User: How can an antibody fit a surface that mixes arginines and histidines with exposed valines? The target is YcfA, a predicted bacterial RNA-binding protein of the HicA-like family.

Target sequence: MPKLPVVSGAEVVRALERLGFVIVRQRGSHLVMRRGSAGCVVPNHRELKVGTLVGVLKQAGVSIEAFLEALHA

Starting Fv: VH: QVQLQQSGAELVRAGSSVKMSCKASGYTSTDYTMNWVKQRPGQGLEWIGYIWPEDGETSYNEKFKGKTTLTVDRSSSTAYMQLRSLTSEDAAVYFCARRDPLGELGDDPYEDSWGQGTTLTVSS VL: DIQMTQTTSSLSASLGDRVTISCRASQDIRNYLNWYQQKPDGTVKLLIYYANNLQSGVPSRFSGSGSGTDYSLTISNLEHEDIATYFCQQDYGTHMTFGGGTKLEIK

Here is the predicted structure of the unmutated complex.
Amino acid sequence: MPKLPVVSGAEVVRALERLGFVIVRQRGSHLVMRRGSAGCVVPNHRELKVGTLVGVLKQAGVSIEAFLEALHA
Amino acid sequence: QVQLQQSGAELVRAGSSVKMSCKASGYTSTDYTMNWVKQRPGQGLEWIGYIWPEDGETSYNEKFKGKTTLTVDRSSSTAYMQLRSLTSEDAAVYFCARRDPLGELGDDPYEDSWGQGTTLTVSS
Amino acid sequence: DIQMTQTTSSLSASLGDRVTISCRASQDIRNYLNWYQQKPDGTVKLLIYYANNLQSGVPSRFSGSGSGTDYSLTISNLEHEDIATYFCQQDYGTHMTFGGGTKLEIK
């Protein structure tokens, strides 16, 4: 089971954009992202709690492996 | 299914403060905003602000800055609104409402839950 | 903030009628427009989200339409249970705002 890295909201957004998500709205420091019917809410913090990152990926329907690949591309 | 249970009616003296609560029941994630809405008798709905339970971030309608404070206790799934320096203009019904920010975009099931309202009366 | 205007504050109609309630935004809100029903007992319920999607459990005689700045709620085959005040609400901007409401009465 791959370990989740410590990442910023900006890094999560960038990885999700590489996976075809687009930012569609901003609510304060939270960004709403969509890819077709898939979506998620990313807190744009300098460091995301691990539980928050897990929740974002689950919302988005993105596997840990796909996220890590997009993060390091 | 999320249900929102608000605290009971309040009668409070002008100049005082009041703190009312909104408890979520059912299983929820931290992915929702908790919103607060004011309705004076015979009048429309007025948005006060929201709080993100996940991190406590708030945003307020400018009219209510300085008047209100929104907080959350994540361990009890309870959101709070405090109103300070009460006047007769604060007498109203106050609603909490959970909003799913993803539901705004159409194809997903949209979940929107409103509490039953808390009536605030202000005495001189 | 985005202003929402419902120019008709009250509306009277007969059972079985079809009514249309209008709502105008002060700027393009890209279909981020909801319709709420408030019953006389104060209960608030979402009817329509994202301009034209019917909320689960809402009768199909309710429908939403419009785009840009102009939106409408249509209620067909009016029933006694439709006695309520109807609010539009935008969720496009940073802060949500409501229209002033349209009170529907049945003759």

Reply: It has to supply polar partners and cover hydrocarbon without stranding a charge away from water. All structures and binding effects here are estimates from modeling, untested by experiment. Numbering is sequential along each chain, and each variant is built on and compared with the best design so far, the reference.

User: What happens with W to H at position 52 of VH and G to S at position 93 of VL?

Reply: The predicted effect is negative. VH W52 in CDR-H2 rests against target H30 and V41, while VL G93 in CDR-L3 grazes target R27. The variant cannot be placed reliably, so lost packing from the smaller ring is only a guess.

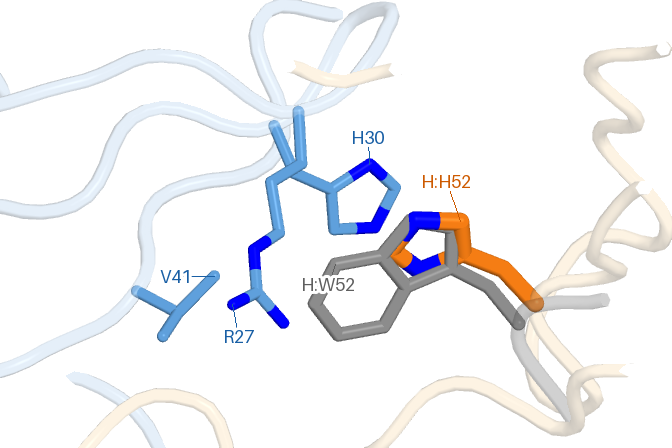
VH W to H at position 52 near target R27, H30 and V41, with the old side chain gray, the new one orange and the target blue. In every panel, a dashed line is a polar contact in that particular model; the text follows the consensus of the predictions, so the two can differ.

User: And E to F at position 104 of VH?

Reply: It is inferior by the score. This CDR-H3 glutamate forms salt bridges with target R25 and R27, which phenylalanine cannot do. That may be the cost, though no dependable pose emerges.

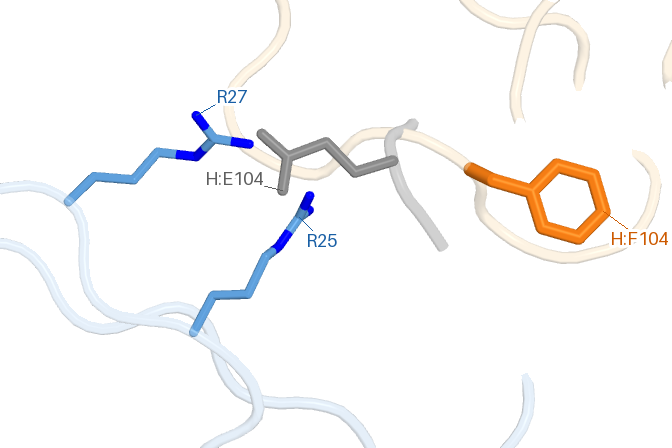
VH E to F at position 104 beside target R25 and R27.

User: What about D to L at position 31 of VH?

Reply: This is predicted to be advantageous and becomes the reference. In CDR-H1, aspartate hydrogen-bonds to target Q59, whereas leucine lies against P43, V56 and Q59, apparently suiting a largely nonpolar patch. Elsewhere, VH E104 loses its salt bridge to target R27, which now meets VH W52 and the VL G93 backbone.

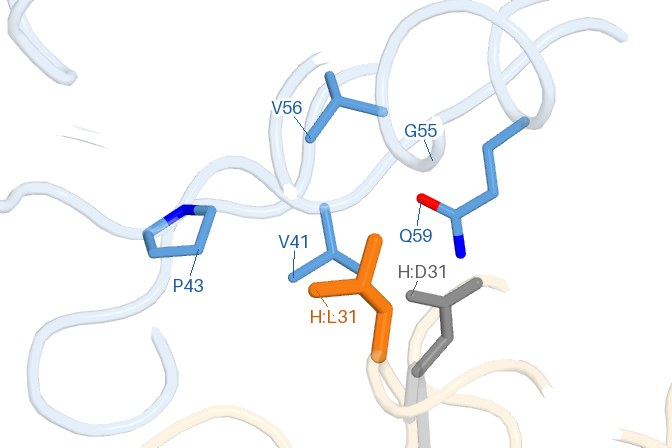
VH D to L at position 31 with target V41, P43, G55, V56 and Q59.

User: How does Y to W at position 92 of VL fare?

Reply: It is predicted to be severely damaging. The CDR-L3 tyrosine only brushes target R25 and R27, and the variant has no trustworthy pose. The contacts do not explain so large a drop.

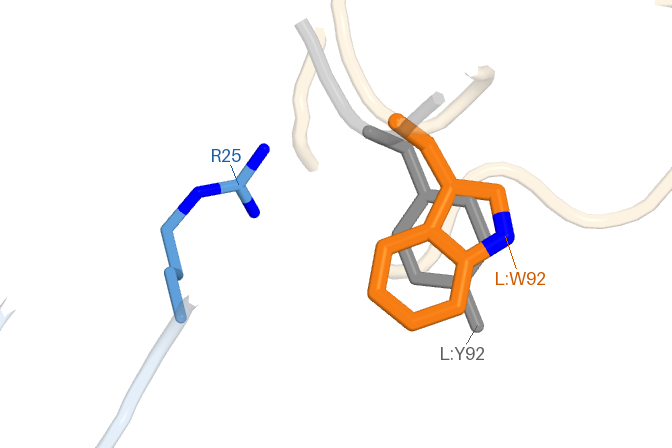
VL Y to W at position 92, overlaid on the reference pose near target R25.

User: Suppose VH takes E to F at position 104, while VL takes Y to F at position 32 and G to D at position 93?

Reply: The predicted effect is positive, and all three swaps carry forward. VH E104 has only marginal contacts by now, while phenylalanine covers target V24, R25 and V32. VL F32 in CDR-L1 still leans on target R25, and VL D93 keeps the backbone hydrogen bond to R27. The position 104 swap may cost less with the salt bridges already gone, but the credit cannot be divided.

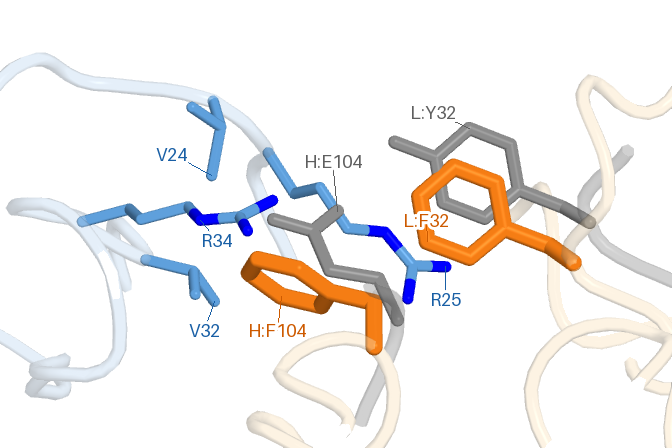
VH E to F at position 104 and VL Y to F at position 32, with target V24, R25, V32 and R34.

User: What of L to V at position 102 and F to Y at position 104 of VH, plus D to M at position 93 of VL?

Reply: That variant is far inferior by the score. In the reference, VH L102 sits against target G39 and C40, VH F104 covers the valine patch, and VL D93 bonds to target R27. Shortening the leucine or burying a hydroxyl could hurt, but without a credible pose the cause stays open.

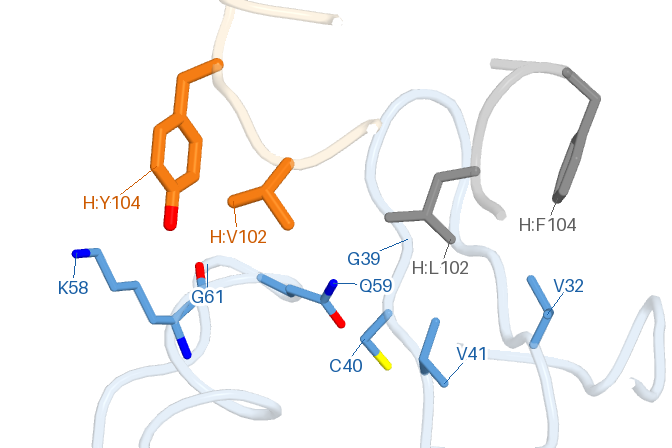
VH F to Y at position 104 and L to V at position 102, overlaid on the reference pose near target V32, G39, C40 and V41.

User: And T to D at position 94 with M to L at position 96, both in VL?

Reply: The pair is superior by the score and joins the reference. Threonine hardly reaches target R27, but aspartate forms a salt bridge with it and hydrogen-bonds to the G28 backbone. VL L96 skims R27, which methionine does not steadily touch, and VH T33 and Y50 also close against that arginine. Charge pairing is a plausible contributor, though neither swap appears alone.

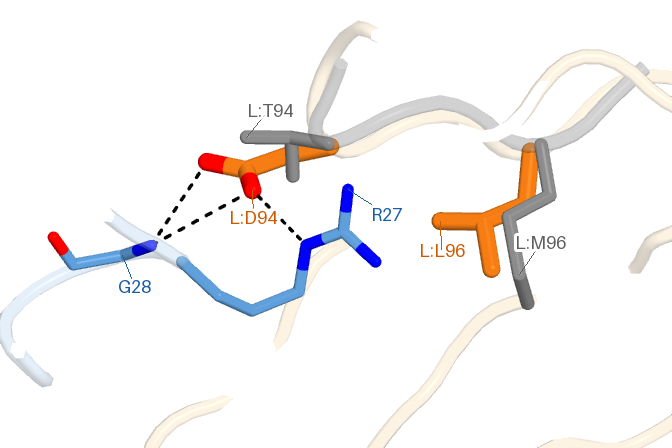
VL T to D at position 94 and M to L at position 96, with target R27 and G28.

User: In VH, what about E to A at position 54, L to E at position 105 and G to V at position 106?

Reply: The predicted effect is strongly negative, with no reliable placement. VH E54 in CDR-H2 hydrogen-bonds to target H30, H45 and T52, which an alanine side chain cannot do. VH L105 rests on target R34, and VH G106 has no steady partner, although valine might restrict the loop. Any of the three could contribute.

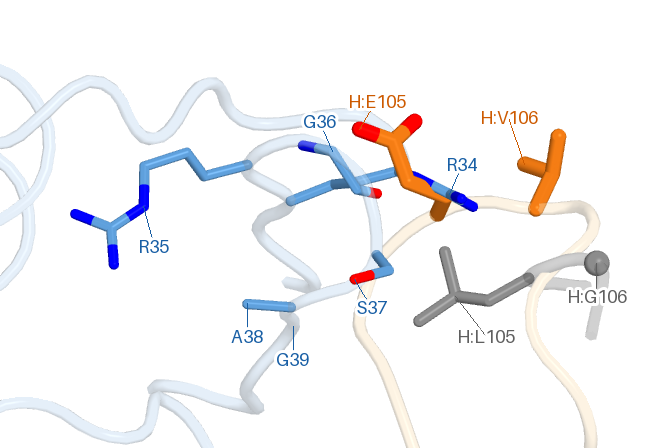
VH L to E at position 105 and G to V at position 106, overlaid on the reference pose near target R34 through G39.

User: What does L to D at position 31 of VH do?

Reply: It is predicted to be highly damaging. Leucine now spans target V41, P43, G55, V56 and Q59, while aspartate just grazes Q59. VH T33 and Y50 also lose contact with target R27. This single reversal supports the inference that the patch favors hydrocarbon over charge.

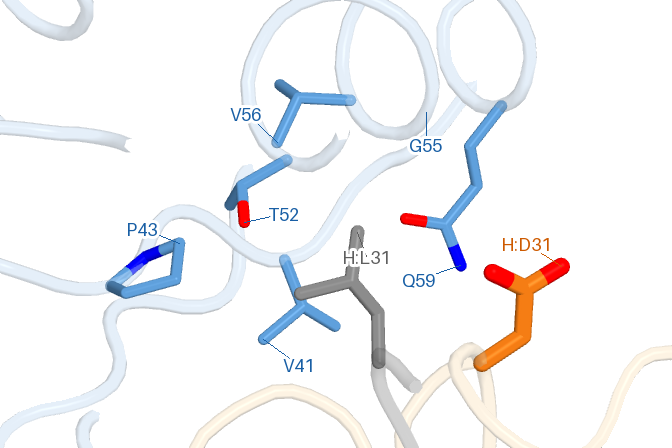
VH L to D at position 31 with target V41, P43, T52, G55, V56 and Q59.

User: How about F to L at position 104 and L to F at position 105 of VH, with Y to F at position 92 of VL?

Reply: These are predicted to be tolerated, and the reference stays. VH L104 keeps only target V24, while VH F105 adds V24 to its R34 contact, perhaps compensating. VL F92 remains as peripheral as the tyrosine.

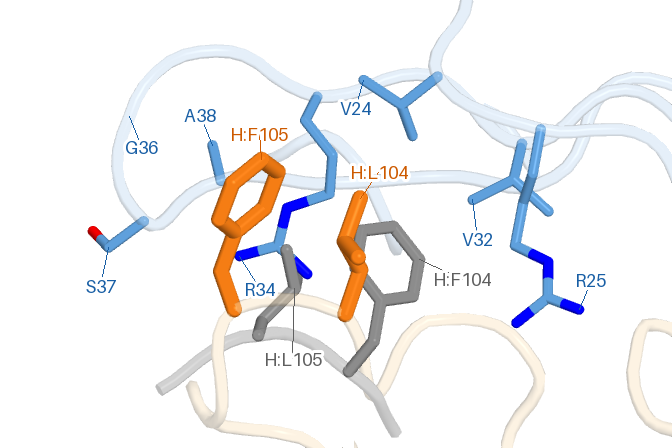
VH L to F at position 105 and F to L at position 104, with target V24, R25, V32 and R34.

User: And E to W at position 57 and F to L at position 104 of VH, with Y to R at position 92 of VL?

Reply: The combination is inferior by the score. VH W57 in CDR-H2 still lies against target G28 and S29 but lacks glutamate's hydrogen bonds to S29 and H30. VH L104 retains only target R25, and VL R92 brings a positive charge near that arginine. Each is a possible cost.

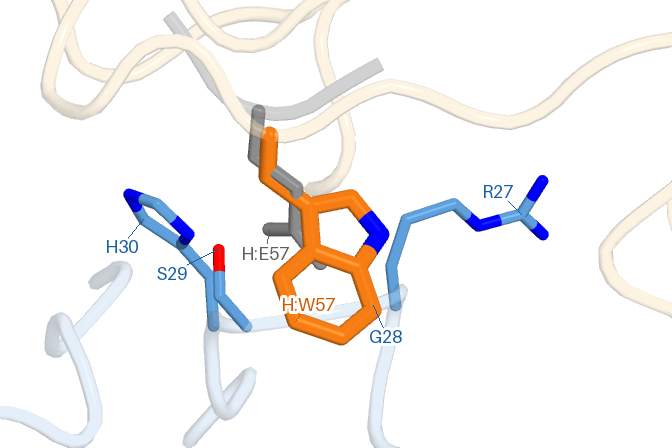
VH E to W at position 57 with target R27, G28, S29 and H30.

User: In VL, what follows from R to S at position 30, F to Y at position 32 and L to D at position 96?

Reply: The predicted effect is neutral, so none is kept. Neither residue at VL position 30 holds a target contact, and either ring at 32 meets target R25. VL D96 gains a salt bridge to target R27 while VH T33 loses touch with it, so an extra charge pair need not bring a net gain.

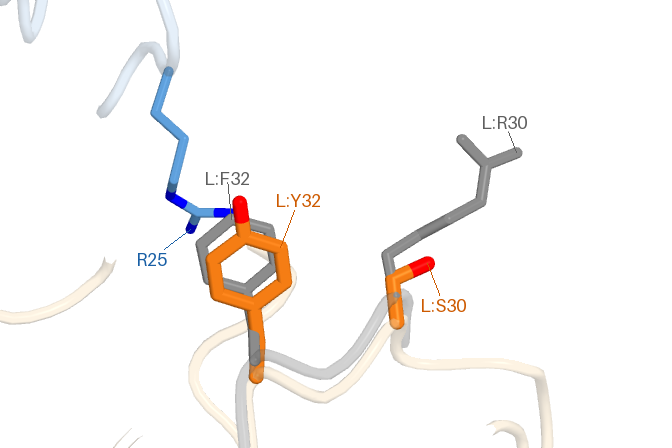
VL F to Y at position 32 and R to S at position 30, with target R25.

User: What about L to E at position 31 and W to F at position 52 of VH, with D to P at position 91 of VL?

Reply: They are predicted to be very damaging, and the pose is unresolved. VH L31 covers the nonpolar patch, VH W52 touches target H30 and V41 and bonds to the R27 backbone, and the VL D91 backbone bonds to target R25 and R27. Added charge, a missing indole NH and proline's constrained backbone could each disrupt this.

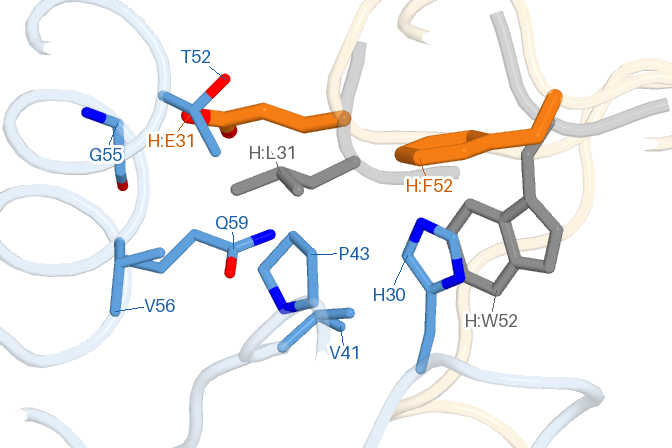
VH L to E at position 31 and W to F at position 52, overlaid on the reference pose near target H30, V41, P43 and V56.

User: And E to I at position 54 and L to Q at position 105 of VH, with D to E at position 94 of VL?

Reply: This variant is much inferior by the score. VH I54 touches target V56 in place of glutamate's hydrogen bonds, and VH Q105 loses target R34. VL E94 keeps the charge but not the bonds to target R27 and G28, suggesting that reach matters too, although the losses cannot be separated.

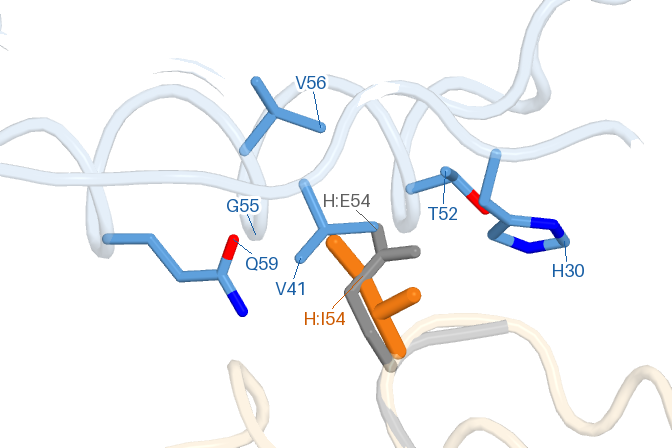
VH E to I at position 54, with the old binder overlaid on the new pose near target H30, V41, T52 and V56.

User: Does N to S at position 52 of VL matter?

Reply: It is predicted to be tolerated, leaving the reference unchanged. Neither side chain at this CDR-L2 position steadily contacts the target.

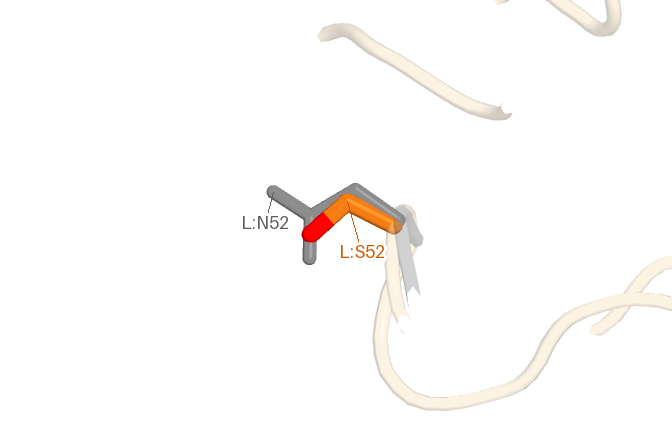
VL N to S at position 52, with no target residue close enough to draw.

User: What about G to I at position 103 of VH?

Reply: The score is essentially level, and glycine stays. Neither residue engages the target from this CDR-H3 position, so the added hydrocarbon seems to find nothing to cover.

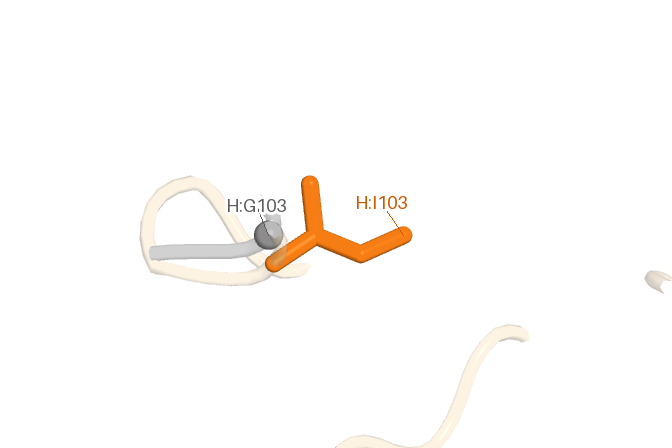
VH G to I at position 103, with no target residue near enough to show.

User: And L to Y at position 31 with E to H at position 54, both in VH?

Reply: The predicted effect is negative. Tyrosine retains only target V41 from leucine's patch. Histidine bonds to target H30 but not H45 or T52. Both appear to fit less fully, with their shares unknown.

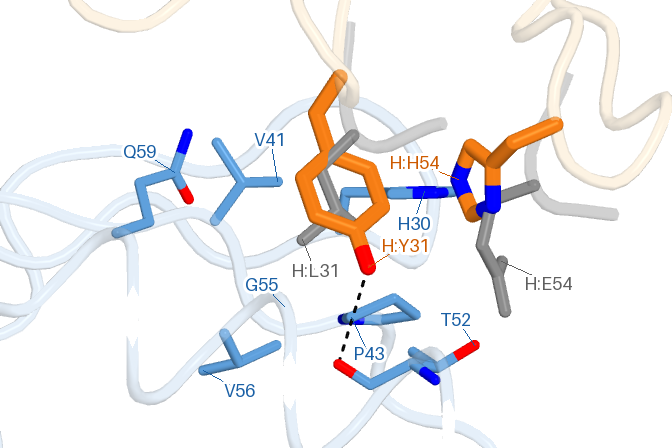
VH L to Y at position 31 and E to H at position 54, with target H30, V41, P43, T52 and V56.

User: What does E to V at position 54 of VH do?

Reply: It is predicted to be damaging. Valine touches target T52 but cannot hydrogen-bond to it, H30 or H45. As a lone swap, it suggests that glutamate's polar network matters, consistent with the variants carrying alanine, isoleucine or histidine here.

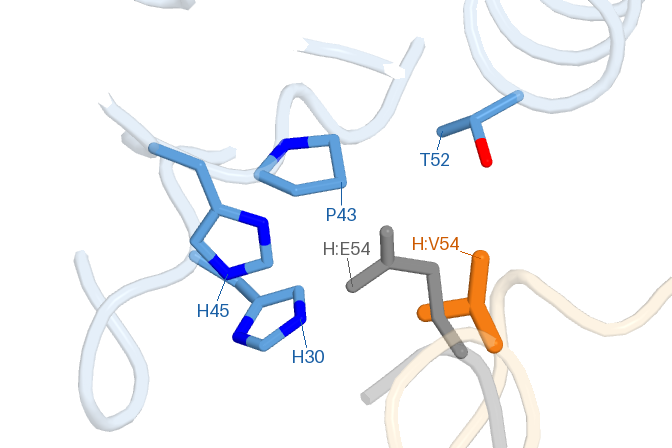
VH E to V at position 54 with target H30, P43, H45 and T52.

User: Which design comes out best?

Reply: The one with VH L31 and F104 and VL F32, D93, D94 and L96. It is far superior to the start by the score, with moderate confidence in its predicted interface.

Final Fv: VH: QVQLQQSGAELVRAGSSVKMSCKASGYTSTLYTMNWVKQRPGQGLEWIGYIWPEDGETSYNEKFKGKTTLTVDRSSSTAYMQLRSLTSEDAAVYFCARRDPLGFLGDDPYEDSWGQGTTLTVSS VL: DIQMTQTTSSLSASLGDRVTISCRASQDIRNFLNWYQQKPDGTVKLLIYYANNLQSGVPSRFSGSGSGTDYSLTISNLEHEDIATYFCQQDYDDHLTFGGGTKLEIK

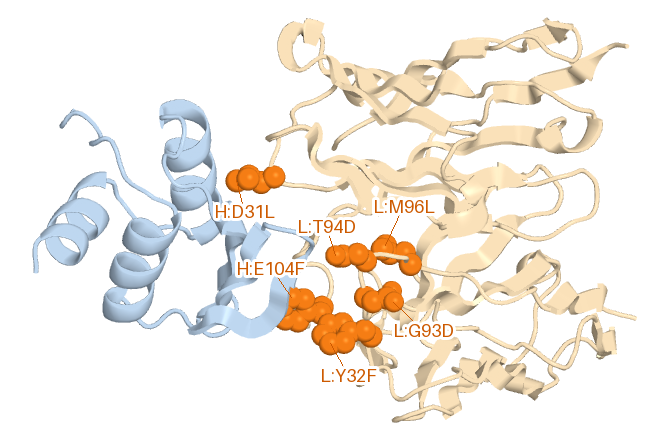
The final complex, with the target pale blue, the binder pale orange and side chains that differ from the start as orange spheres.

User: What does this target want from a binder?

Reply: The predictions most clearly favor leucine at VH 31, against target V41, P43 and V56, and glutamate at VH 54, bonding to target H30, H45 and T52. With support mainly from combined swaps, they favor hydrophobic side chains at VH 102, 104 and 105, an acid at VH 57 for target S29 and H30, and VH W52 and a short acid at VL 94 around target R27, backed by the backbones of VL 91 and 93.

They disfavor charge at VH 31, hydrocarbon at VH 54 and tryptophan at VL 92, and caution against removing an acid that still holds salt bridges.